A tyrosine on a strand of the target, a DUF2794 domain-containing protein from Maricaulis, is the landmark of this site. It offers an aromatic ring to pack against and a hydroxyl for hydrogen bonds, with charged neighbours on the strand and a helical surface nearby. All structures and binding effects described here are computed, and none has been measured.

Target sequence: MQSLSPFAKRKPDPVMWNRRELDAILRVYGRFVAQGEWKDYAIDGLRTEAVFSIFRRASEVPMFTVVKTPADTNRQGQYKVIAMSGQILKRGNDLTQVMKVFEKKKFQVID

The binder is a nanobody, starting from this sequence: QVQLVESGGGLVQAGGSLRLSCAASGFTISNADVHWYRQAPGKEREWVAAIYRIGDFTHYADSVKGRFTISRDNAKNTVYLQMNSLKPEDTAVYYCNVNRLLGGGGSEEYWGQGTQVTVSA

Backbone model:
């Protein structure tokens, strides 16, 4: 065991969205805010994934989540969009393409 | 108490520039996403640009990308829209907008009264 400083601690960095990724998400997010469909968001960096949670209004449960799981890059892709039901709506390694799922889902969220 | 006030509109010839201001009072503008919209007579409201509370990310509608720049001055609690290379189709009333969830799941939508931009041929 080698510790060189009592103030230096090594913790795994959380998975975080980078600037290019946030730009891609926010471009879509802003359109839906303009339409009155989405109201707020939260960003979380966790040990294995980064999460962008999308909220409709006074709900504490996100309507959608956009998730980056880098460990999945060589599997079904590191990016995915998850509906409130837990259903994965789209996944892949190209976030811009994954976010296009919202172009196909022009239906109102239930009334 | 929350108020947004737009200013800087006016009449300008095509190719000209204007700088719009959205001055906020009653809250700290850096804690909010700020959007600009515009509405021409007889047309639906059109989203123009946004500046987000995270990282000062900015986005623009395709029709204005490269000509308009949104920015924020936290010291003045103000967001700006710099409009260059103006075209007659940019003629509209321009509004700034903030949507905020007030910590209890409620949402507040704030709009300014708008500022007229008229671009003559």
């Amino acid at each position: 065991m080698q510790s060189l400083s009592p103030f230096a601690k090594r913790k795994p960095d959380p998975v975080m969205w980078n600037r290019r990724e946030l730009d891609a998400i926010l471009r879509v997010y802003g359109r839906f805010v303009a339409q009155g469909e989405w109201k707020d968001y939260a960003i979380d960096g966790l040990r294995t994934e980064a999460v962008f949670s999308i909220f409709r209004r006074a709900s504490e449960v996100p309507m959608f989540t956009v998730v980056k799981t880098p460990a999945d890059t060589n599997r079904q892709g590191q990016y995915k969009v998850i509906a409130m039901s837990g259903q994965i709506l789209k996944r892949g390694n190209d976030l811009t393409q994954v976010m296009k799922v919202f172009e196909k889902k022009k239906f109102q969220v239930i009334d | 108490q929350v108020q947004l006030v737009e200013s800087g509109g006016g009449l300008v010839q095509a190719g000209g520039s204007l700088r719009l201001s959205c001055a906020a009072s009653g809250f700290t503008i850096s804690n909010a996403d700020v959007h600009w919209y515009r509405q021409a007579p007889g047309k639906e409201r059109e989203w123009v640009a946004a500046i987000y509370r995270i990282g000062d990310f900015t986005h623009y509608a395709d029709s204005v990308k490269g000509r308009f720049t949104i920015s924020r001055d936290n010291a003045k609690n103000t967001v700006y829209l710099q409009m260059n290379s103006l075209k007659p189709e940019d003629t509209a009333v321009y509004y700034c907008n903030v949507n905020r969830l007030l910590g209890g799941g409620g949402s507040e939508e704030y709009w300014g009264q708008g500022t007229q931009v008229t671009v003559s041929a």

Numbering runs sequentially along each chain and follows no antibody scheme. The tyrosine is target Y41. Each step mutates the baseline, the best binder so far, which is initially the starting design.

## Step 1: Position 101

What does L101→V do in CDR3?

Prediction: Predicted binding is about the same. Neither leucine nor the shorter valine keeps a steady hold on the target, so there seems little to lose. The baseline stays.

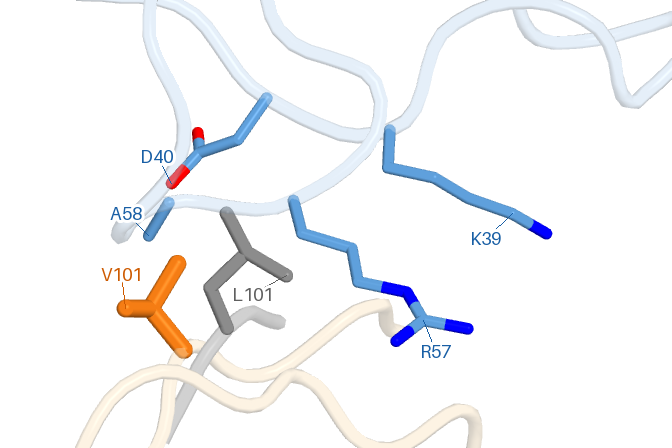
L101→V near target K39, D40, R57 and A58, with the old side chain gray, the new one orange and target residues blue. In every panel, a dashed line is a polar contact in that particular model; the text goes by what most predictions agree on, which may be fewer bonds.

## Step 2: Position 53

How does R53→L in CDR2 fare?

Prediction: It is predicted to weaken binding greatly. The arginine forms a salt bridge with target D40 and lies against Y41, whereas the variant has no reliable placement. Leucine lacks the charge and reach for that bridge, a likely cause. R53 stays.

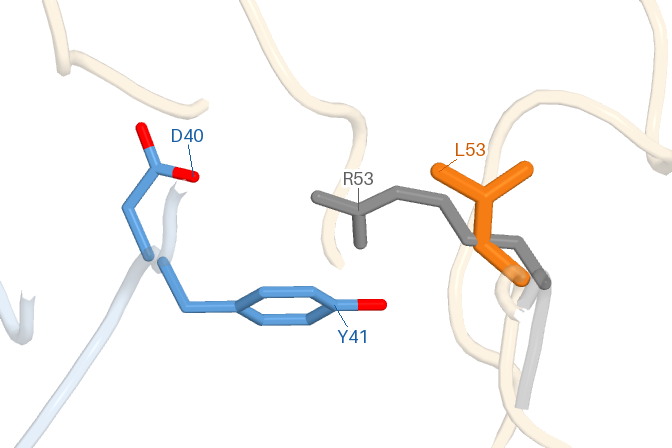
R53→L beside target D40 and Y41.

## Step 3: Position 57

What follows from F57→D in CDR2?

Prediction: Predicted affinity falls sharply. The phenylalanine covers target R19, L22, D23 and L26 on the helical surface. With aspartate no convincing complex emerges, probably because a short acid suits neither the leucines nor the negative D23. The mutation is dropped.

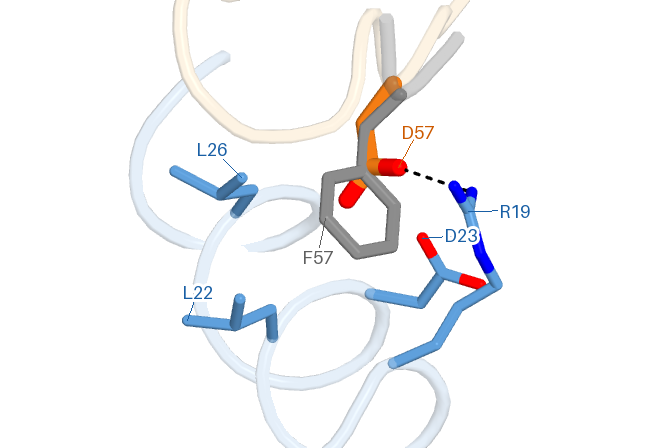
F57→D with target R19, L22, D23 and L26.

## Step 4: Position 54

What is the effect of I54→F in CDR2?

Prediction: The variant comes out behind in the prediction. Isoleucine touches target L26, Y41 and I43, between helix and strand, while phenylalanine keeps only the strand contacts. The ring may be too bulky to sit well here. The baseline is unchanged.

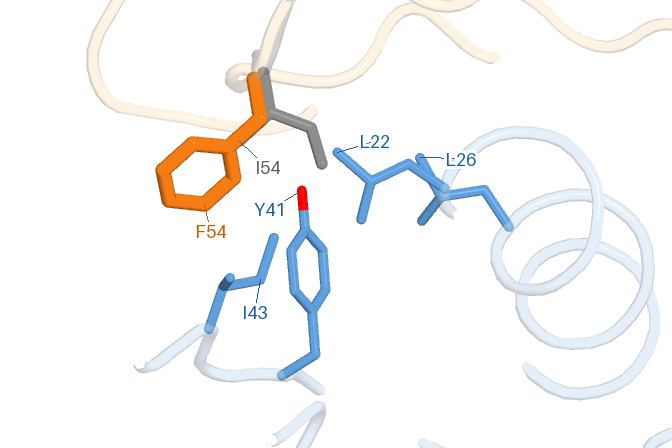
I54→F among target L22, L26, Y41 and I43.

## Step 5: Positions 52 and 53

How does the CDR2 pair Y52→Q/R53→V perform?

Prediction: It is predicted to destabilize the complex severely. Binder Y52 rests on target L26 and hydrogen-bonds to its backbone, while R53 engages D40 and Y41. The variant's position is uncertain. Losing the arginine could suffice, as in step 2, but the two effects are not separated. Neither mutation is kept.

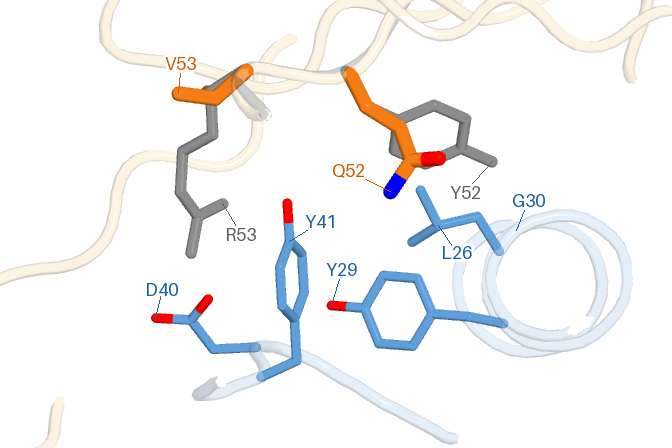
Y52→Q/R53→V laid onto the earlier design's pose, with target L26, D40 and Y41.

## Step 6: Positions 54, 99 and 103

What happens with I54→V/N99→F/G103→R, across CDR2 and CDR3?

Prediction: Predicted binding is stronger. Valine retains target Y41 and I43 but lets go of L26. Where N99 only grazed target V33, F99 packs against K39, whose long hydrocarbon stem can suit a ring. R103, like the glycine, finds no lasting partner.

Binder L101 also gains a backbone hydrogen bond to target D40 and contact with target F55. Better seating of CDR3 may explain the gain, though no single mutation can be credited. All three enter the baseline.

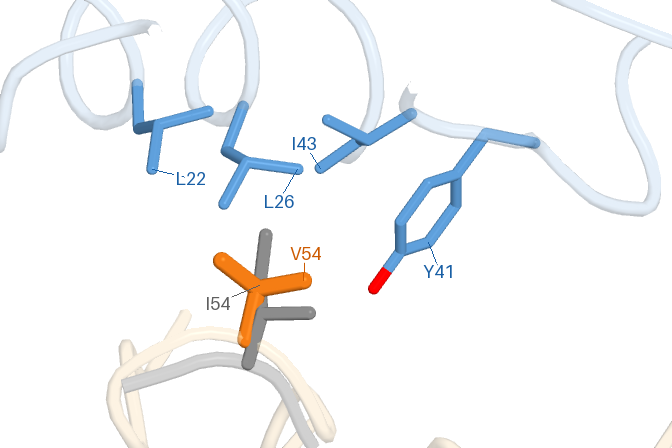
I54→V among target L22, L26, Y41 and I43.

## Step 7: Positions 33, 57 and 102

How does D33→Y/F57→E/L102→Y, spanning all three CDRs, compare?

Prediction: It comes out far behind in the prediction. Binder D33 hydrogen-bonds to target Y41, despite lying near the like-charged D40. F57 covers the helical patch, and L102 has no regular contact. The variant cannot be placed with confidence. An acid at 57 is a suspect after step 3, but the others may contribute. The baseline stands.

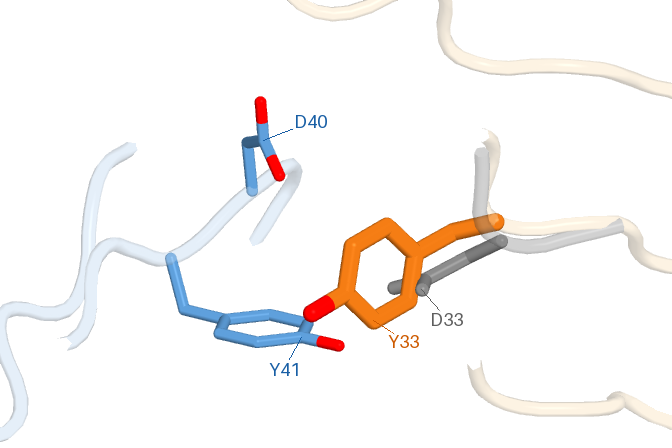
D33→Y laid onto the earlier design's pose, beside target D40 and Y41.

## Step 8: Positions 54, 99 and 101

What does V54→I/F99→E/L101→F do across CDR2 and CDR3?

Prediction: Predicted binding is much weaker. In the baseline, V54 meets target Y41 and I43, F99 meets K39, and L101 meets D40 and F55. No dependable arrangement is found for the variant. Glutamate might pair with K39, but it gives up the ring's packing, and the cause remains unresolved. The set is discarded.

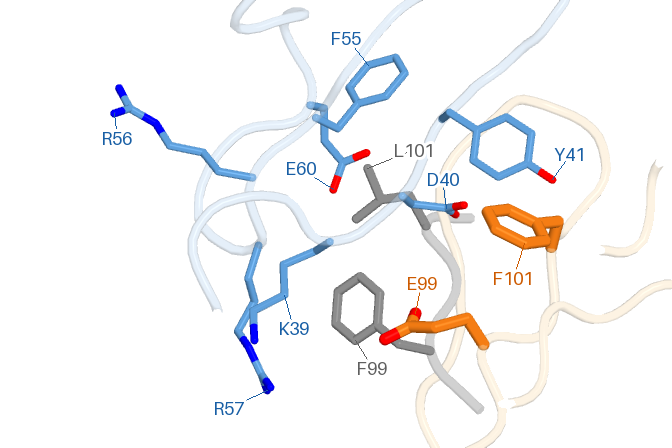
L101→F and F99→E laid onto the earlier design's pose, with target K39, D40, F55 and R57.

## Step 9: Position 52

What comes of Y52→V in CDR2?

Prediction: This is predicted to weaken binding substantially. The tyrosine now lies against target L26 and Y29, and with valine the docking becomes uncertain. Valine is hydrophobic but probably too short to replace the ring. Y52 remains.

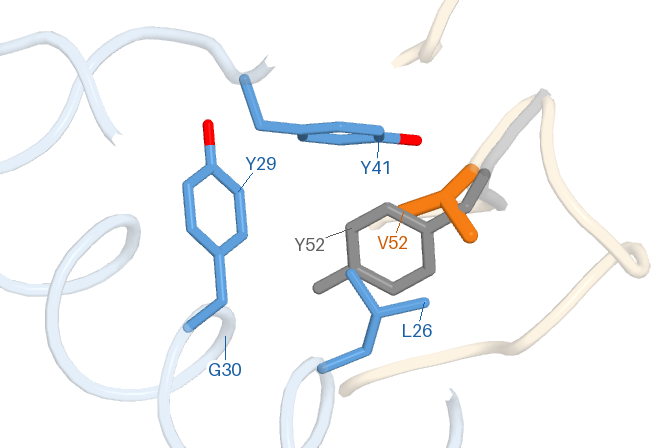
Y52→V near target L26, Y29, G30 and Y41.

## Step 10: Positions 33, 55 and 99

How does D33→K/G55→D/F99→L, one mutation per CDR, fare?

Prediction: Predicted affinity drops steeply. In the baseline, D33 bonds to target Y41, the backbone of binder G55 bonds to R19, and F99 leans on K39. The new charges look complementary to target D40 and R19, yet no trustworthy binding mode results. The blame cannot be assigned, and none is kept.

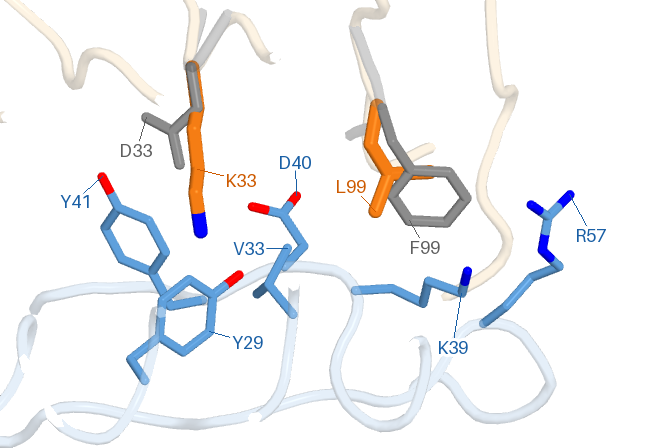
D33→K and F99→L laid onto the earlier design's pose, with target V33, K39, D40 and Y41.

## Step 11: Position 101

What does L101→F in CDR3 do alone?

Prediction: It is predicted to stabilize the complex. Leucine touches target D40 and F55. Phenylalanine keeps both, along with the backbone hydrogen bond to D40, and adds target K39, R56, R57 and A58. The broader ring plausibly covers more surface, which suggests that step 8's loss involved its other mutations. F101 joins the baseline.

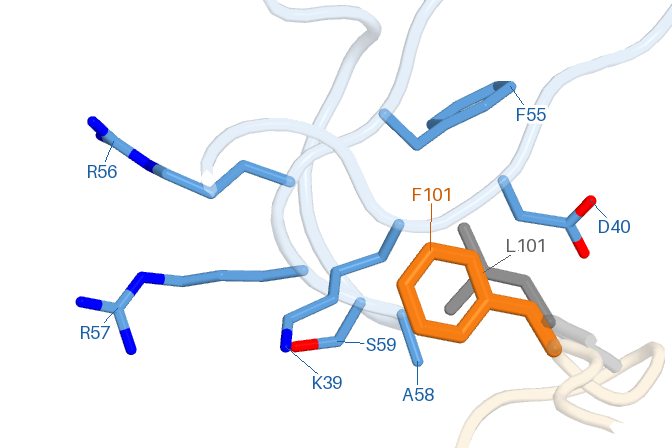
L101→F with target K39, D40 and F55 through S59.

## Step 12: Position 52

How does Y52→Q in CDR2 perform alone?

Prediction: The variant falls far behind in the prediction. Tyrosine packs against target L26 and Y29, while glutamine leaves the binder without a well-defined position. An amide can hydrogen-bond, but apparently cannot stand in for the aromatic face. The baseline holds.

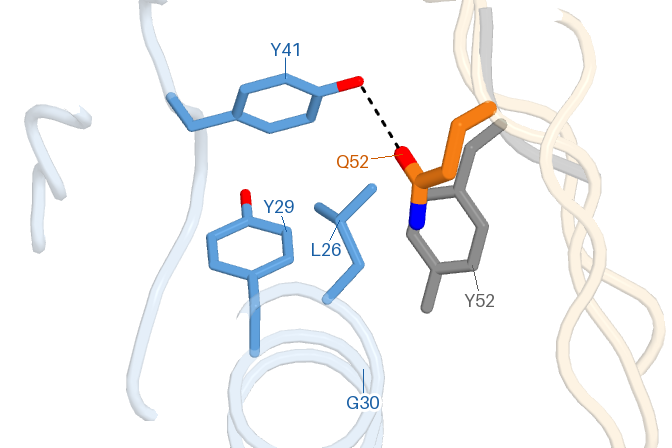
Y52→Q near target L26, Y29, G30 and Y41.

## Step 13: Positions 52, 59 and 101

What follows from Y52→R/H59→N/F101→S, around CDR2 and CDR3?

Prediction: The set is predicted to destabilize the complex greatly. It removes the rings at 52 and 101, plus a histidine that only brushes target R27 and G30. No credible docking emerges. Lost packing on target L26 and around D40 is a plausible, unseparated cause. Nothing carries forward.

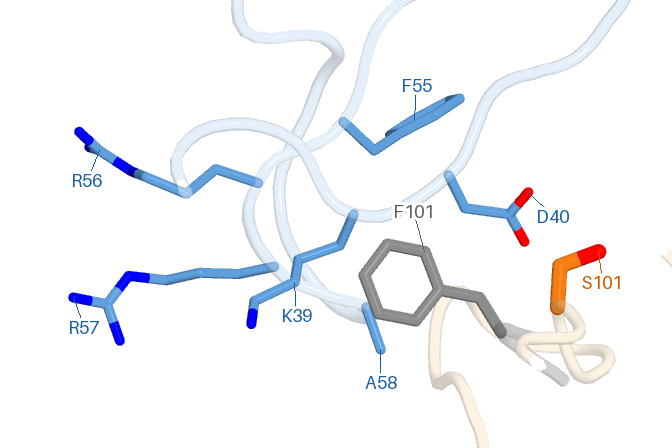
F101→S laid onto the earlier design's pose, with target K39, D40 and F55 through A58.

## Step 14: Positions 52 and 55

What is the effect of Y52→N/G55→D in CDR2?

Prediction: Predicted binding is far weaker. The baseline uses these positions to pack on target L26 and Y29 and to hydrogen-bond to R19. The variant's orientation is unresolved. Losing the tyrosine may be enough, so this says little about the aspartate. Both are dropped.

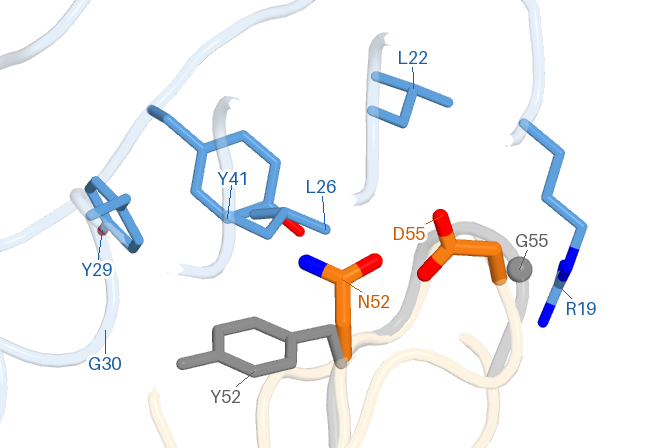
Y52→N/G55→D laid onto the earlier design's pose, with target R19, L26 and Y29.

## Step 15: Position 55

What happens with G55→L in CDR2?

Prediction: Predicted affinity falls. Glycine's backbone hydrogen bond to target R19 gives way to leucine packing on that residue. Elsewhere, binder H35, H59 and E109 gain contacts with target V33, D23 and K39, respectively, but F101 loses its contact with K39 and its bond to D40. The binder seems to shift at a net cost. The baseline keeps G55.

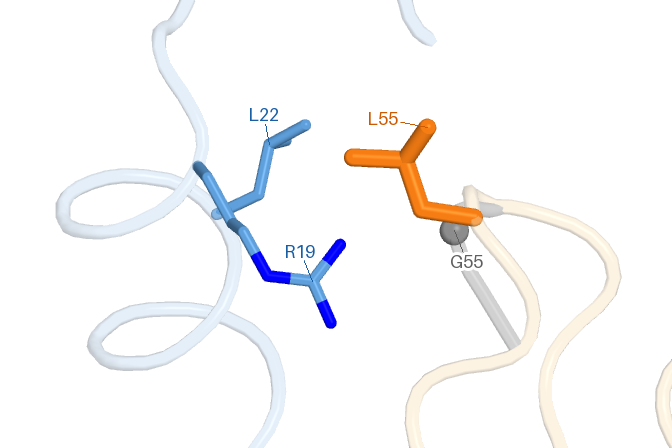
G55→L beside target R19 and L22.

## Step 16: Position 99

How does F99→P in CDR3 compare?

Prediction: It is predicted to weaken binding. Phenylalanine packs on target K39, whereas proline only skims V33 and K39. Binder H35 picks up target V33, but F101 loses D40 and F55. Proline's constrained backbone may reshape the loop. F99 stays.

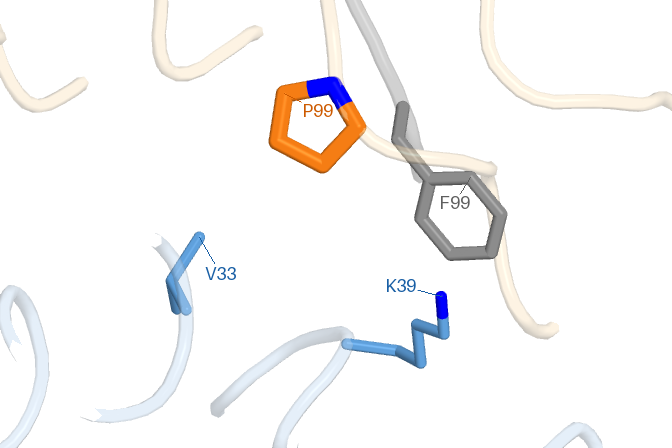
F99→P near target V33 and K39.

## Step 17: Position 100

What does R100→M do in CDR3?

Prediction: Predicted binding is much weaker. The arginine only grazes target D40, and methionine makes no sustained contact, which hardly explains so large a loss. However, F101 loses target K39, R56 and its bond to D40. The arginine may position the loop or favorably offset the acid's charge. It is retained.

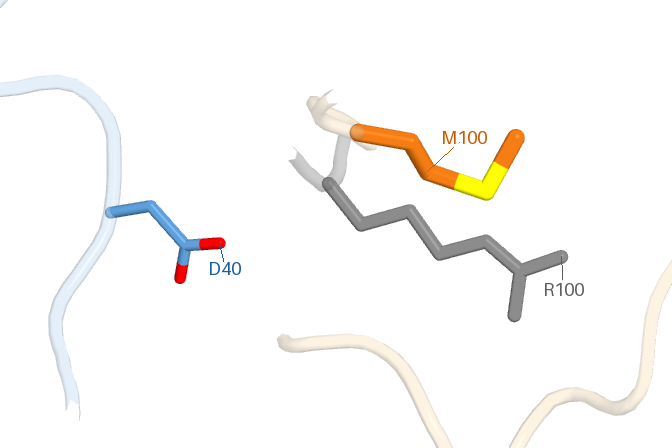
R100→M near target D40.

## Step 18: Position 52

What comes of Y52→T in CDR2?

Prediction: Predicted affinity falls a long way. Tyrosine's packing on target L26 and Y29 dwindles to faint contact with L26 and Y41. As with the other replacements here, the missing ring is the likely reason. The baseline is unchanged.

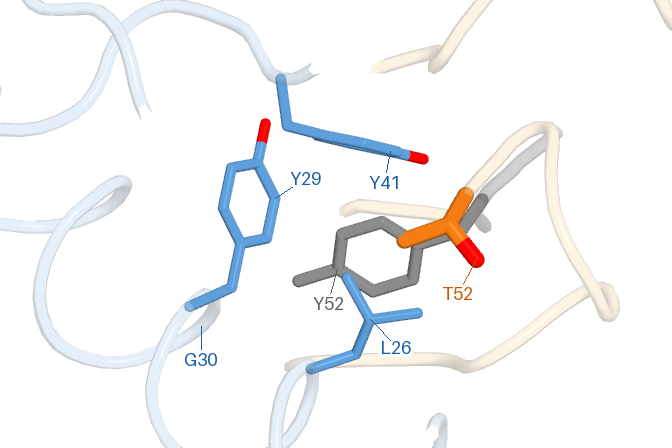
Y52→T near target L26, Y29, G30 and Y41.

## Step 19: Positions 55 and 57

How does the CDR2 pair G55→L/F57→L fare?

Prediction: It comes out ahead in the prediction. L55 trades the backbone bond to target R19 for packing, and L57 covers the same R19, L22, D23 and L26 as phenylalanine did. Binder H35 and Y37 gain target V33 and A34, while Y52 loses Y29. R53 exchanges its D40 salt bridge for hydrogen bonding to Y41, and D33 is no longer close to D40.

G55→L alone came out behind, so F57→L makes the difference in this pairing, perhaps by leaving room for its neighbour. It is untested alone. Both are kept.

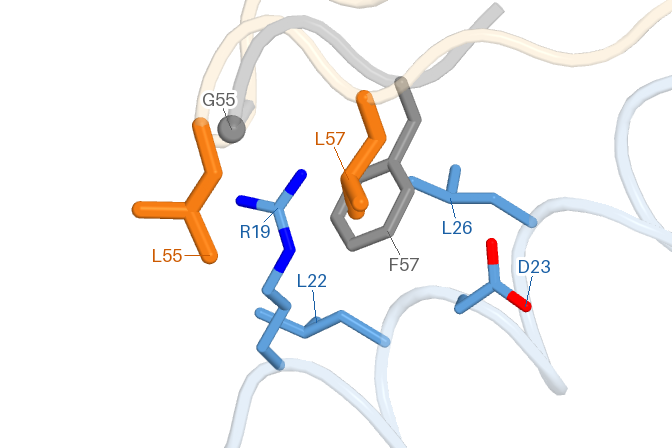
G55→L/F57→L against target R19, L22, D23 and L26.

## The resulting design

The best design overall carries I54→V/G55→L/F57→L/N99→F/L101→F/G103→R. Its predicted binding is far stronger than at the start, and its interface is modelled with confidence.

Final sequence: QVQLVESGGGLVQAGGSLRLSCAASGFTISNADVHWYRQAPGKEREWVAAIYRVLDLTHYADSVKGRFTISRDNAKNTVYLQMNSLKPEDTAVYYCNVFRFLRGGGSEEYWGQGTQVTVSA

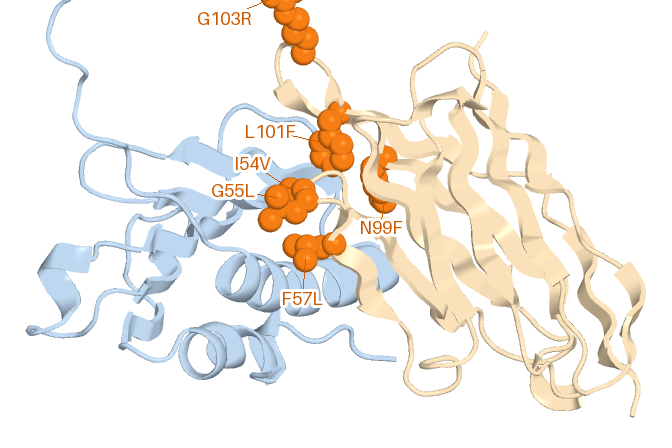
The whole final complex, with the target pale blue, the binder pale orange and side chains that differ from the start as orange spheres.

## What this target wants

On the helical surface, the predictions favor nonpolar cover: tyrosine at binder position 52 against target L26, and paired leucines at 55 and 57 around R19. Position 54 seems to suit a compact branched side chain, with valine finally touching target L22, L26, Y41 and I43. Binder H59 hydrogen-bonds to target D23, while H35, Y37 and W47 cover V33 and A34.

Along the strand, they favor arginine at 53, which joins binder D33 in hydrogen-bonding to target Y41, and phenylalanines at 99 and 101 flanking R100. In the final model, F99 packs on target V33 and K39, and F101 on D40 and Y41. Binder G106, S107 and E109 add polar links to target K39 and D40.

The predictions argue against replacing Y52 with a nonaromatic residue, removing R53 or R100, and placing an acid at 57, phenylalanine at 54 or proline at 99. They favor leucine at 55 only together with leucine at 57.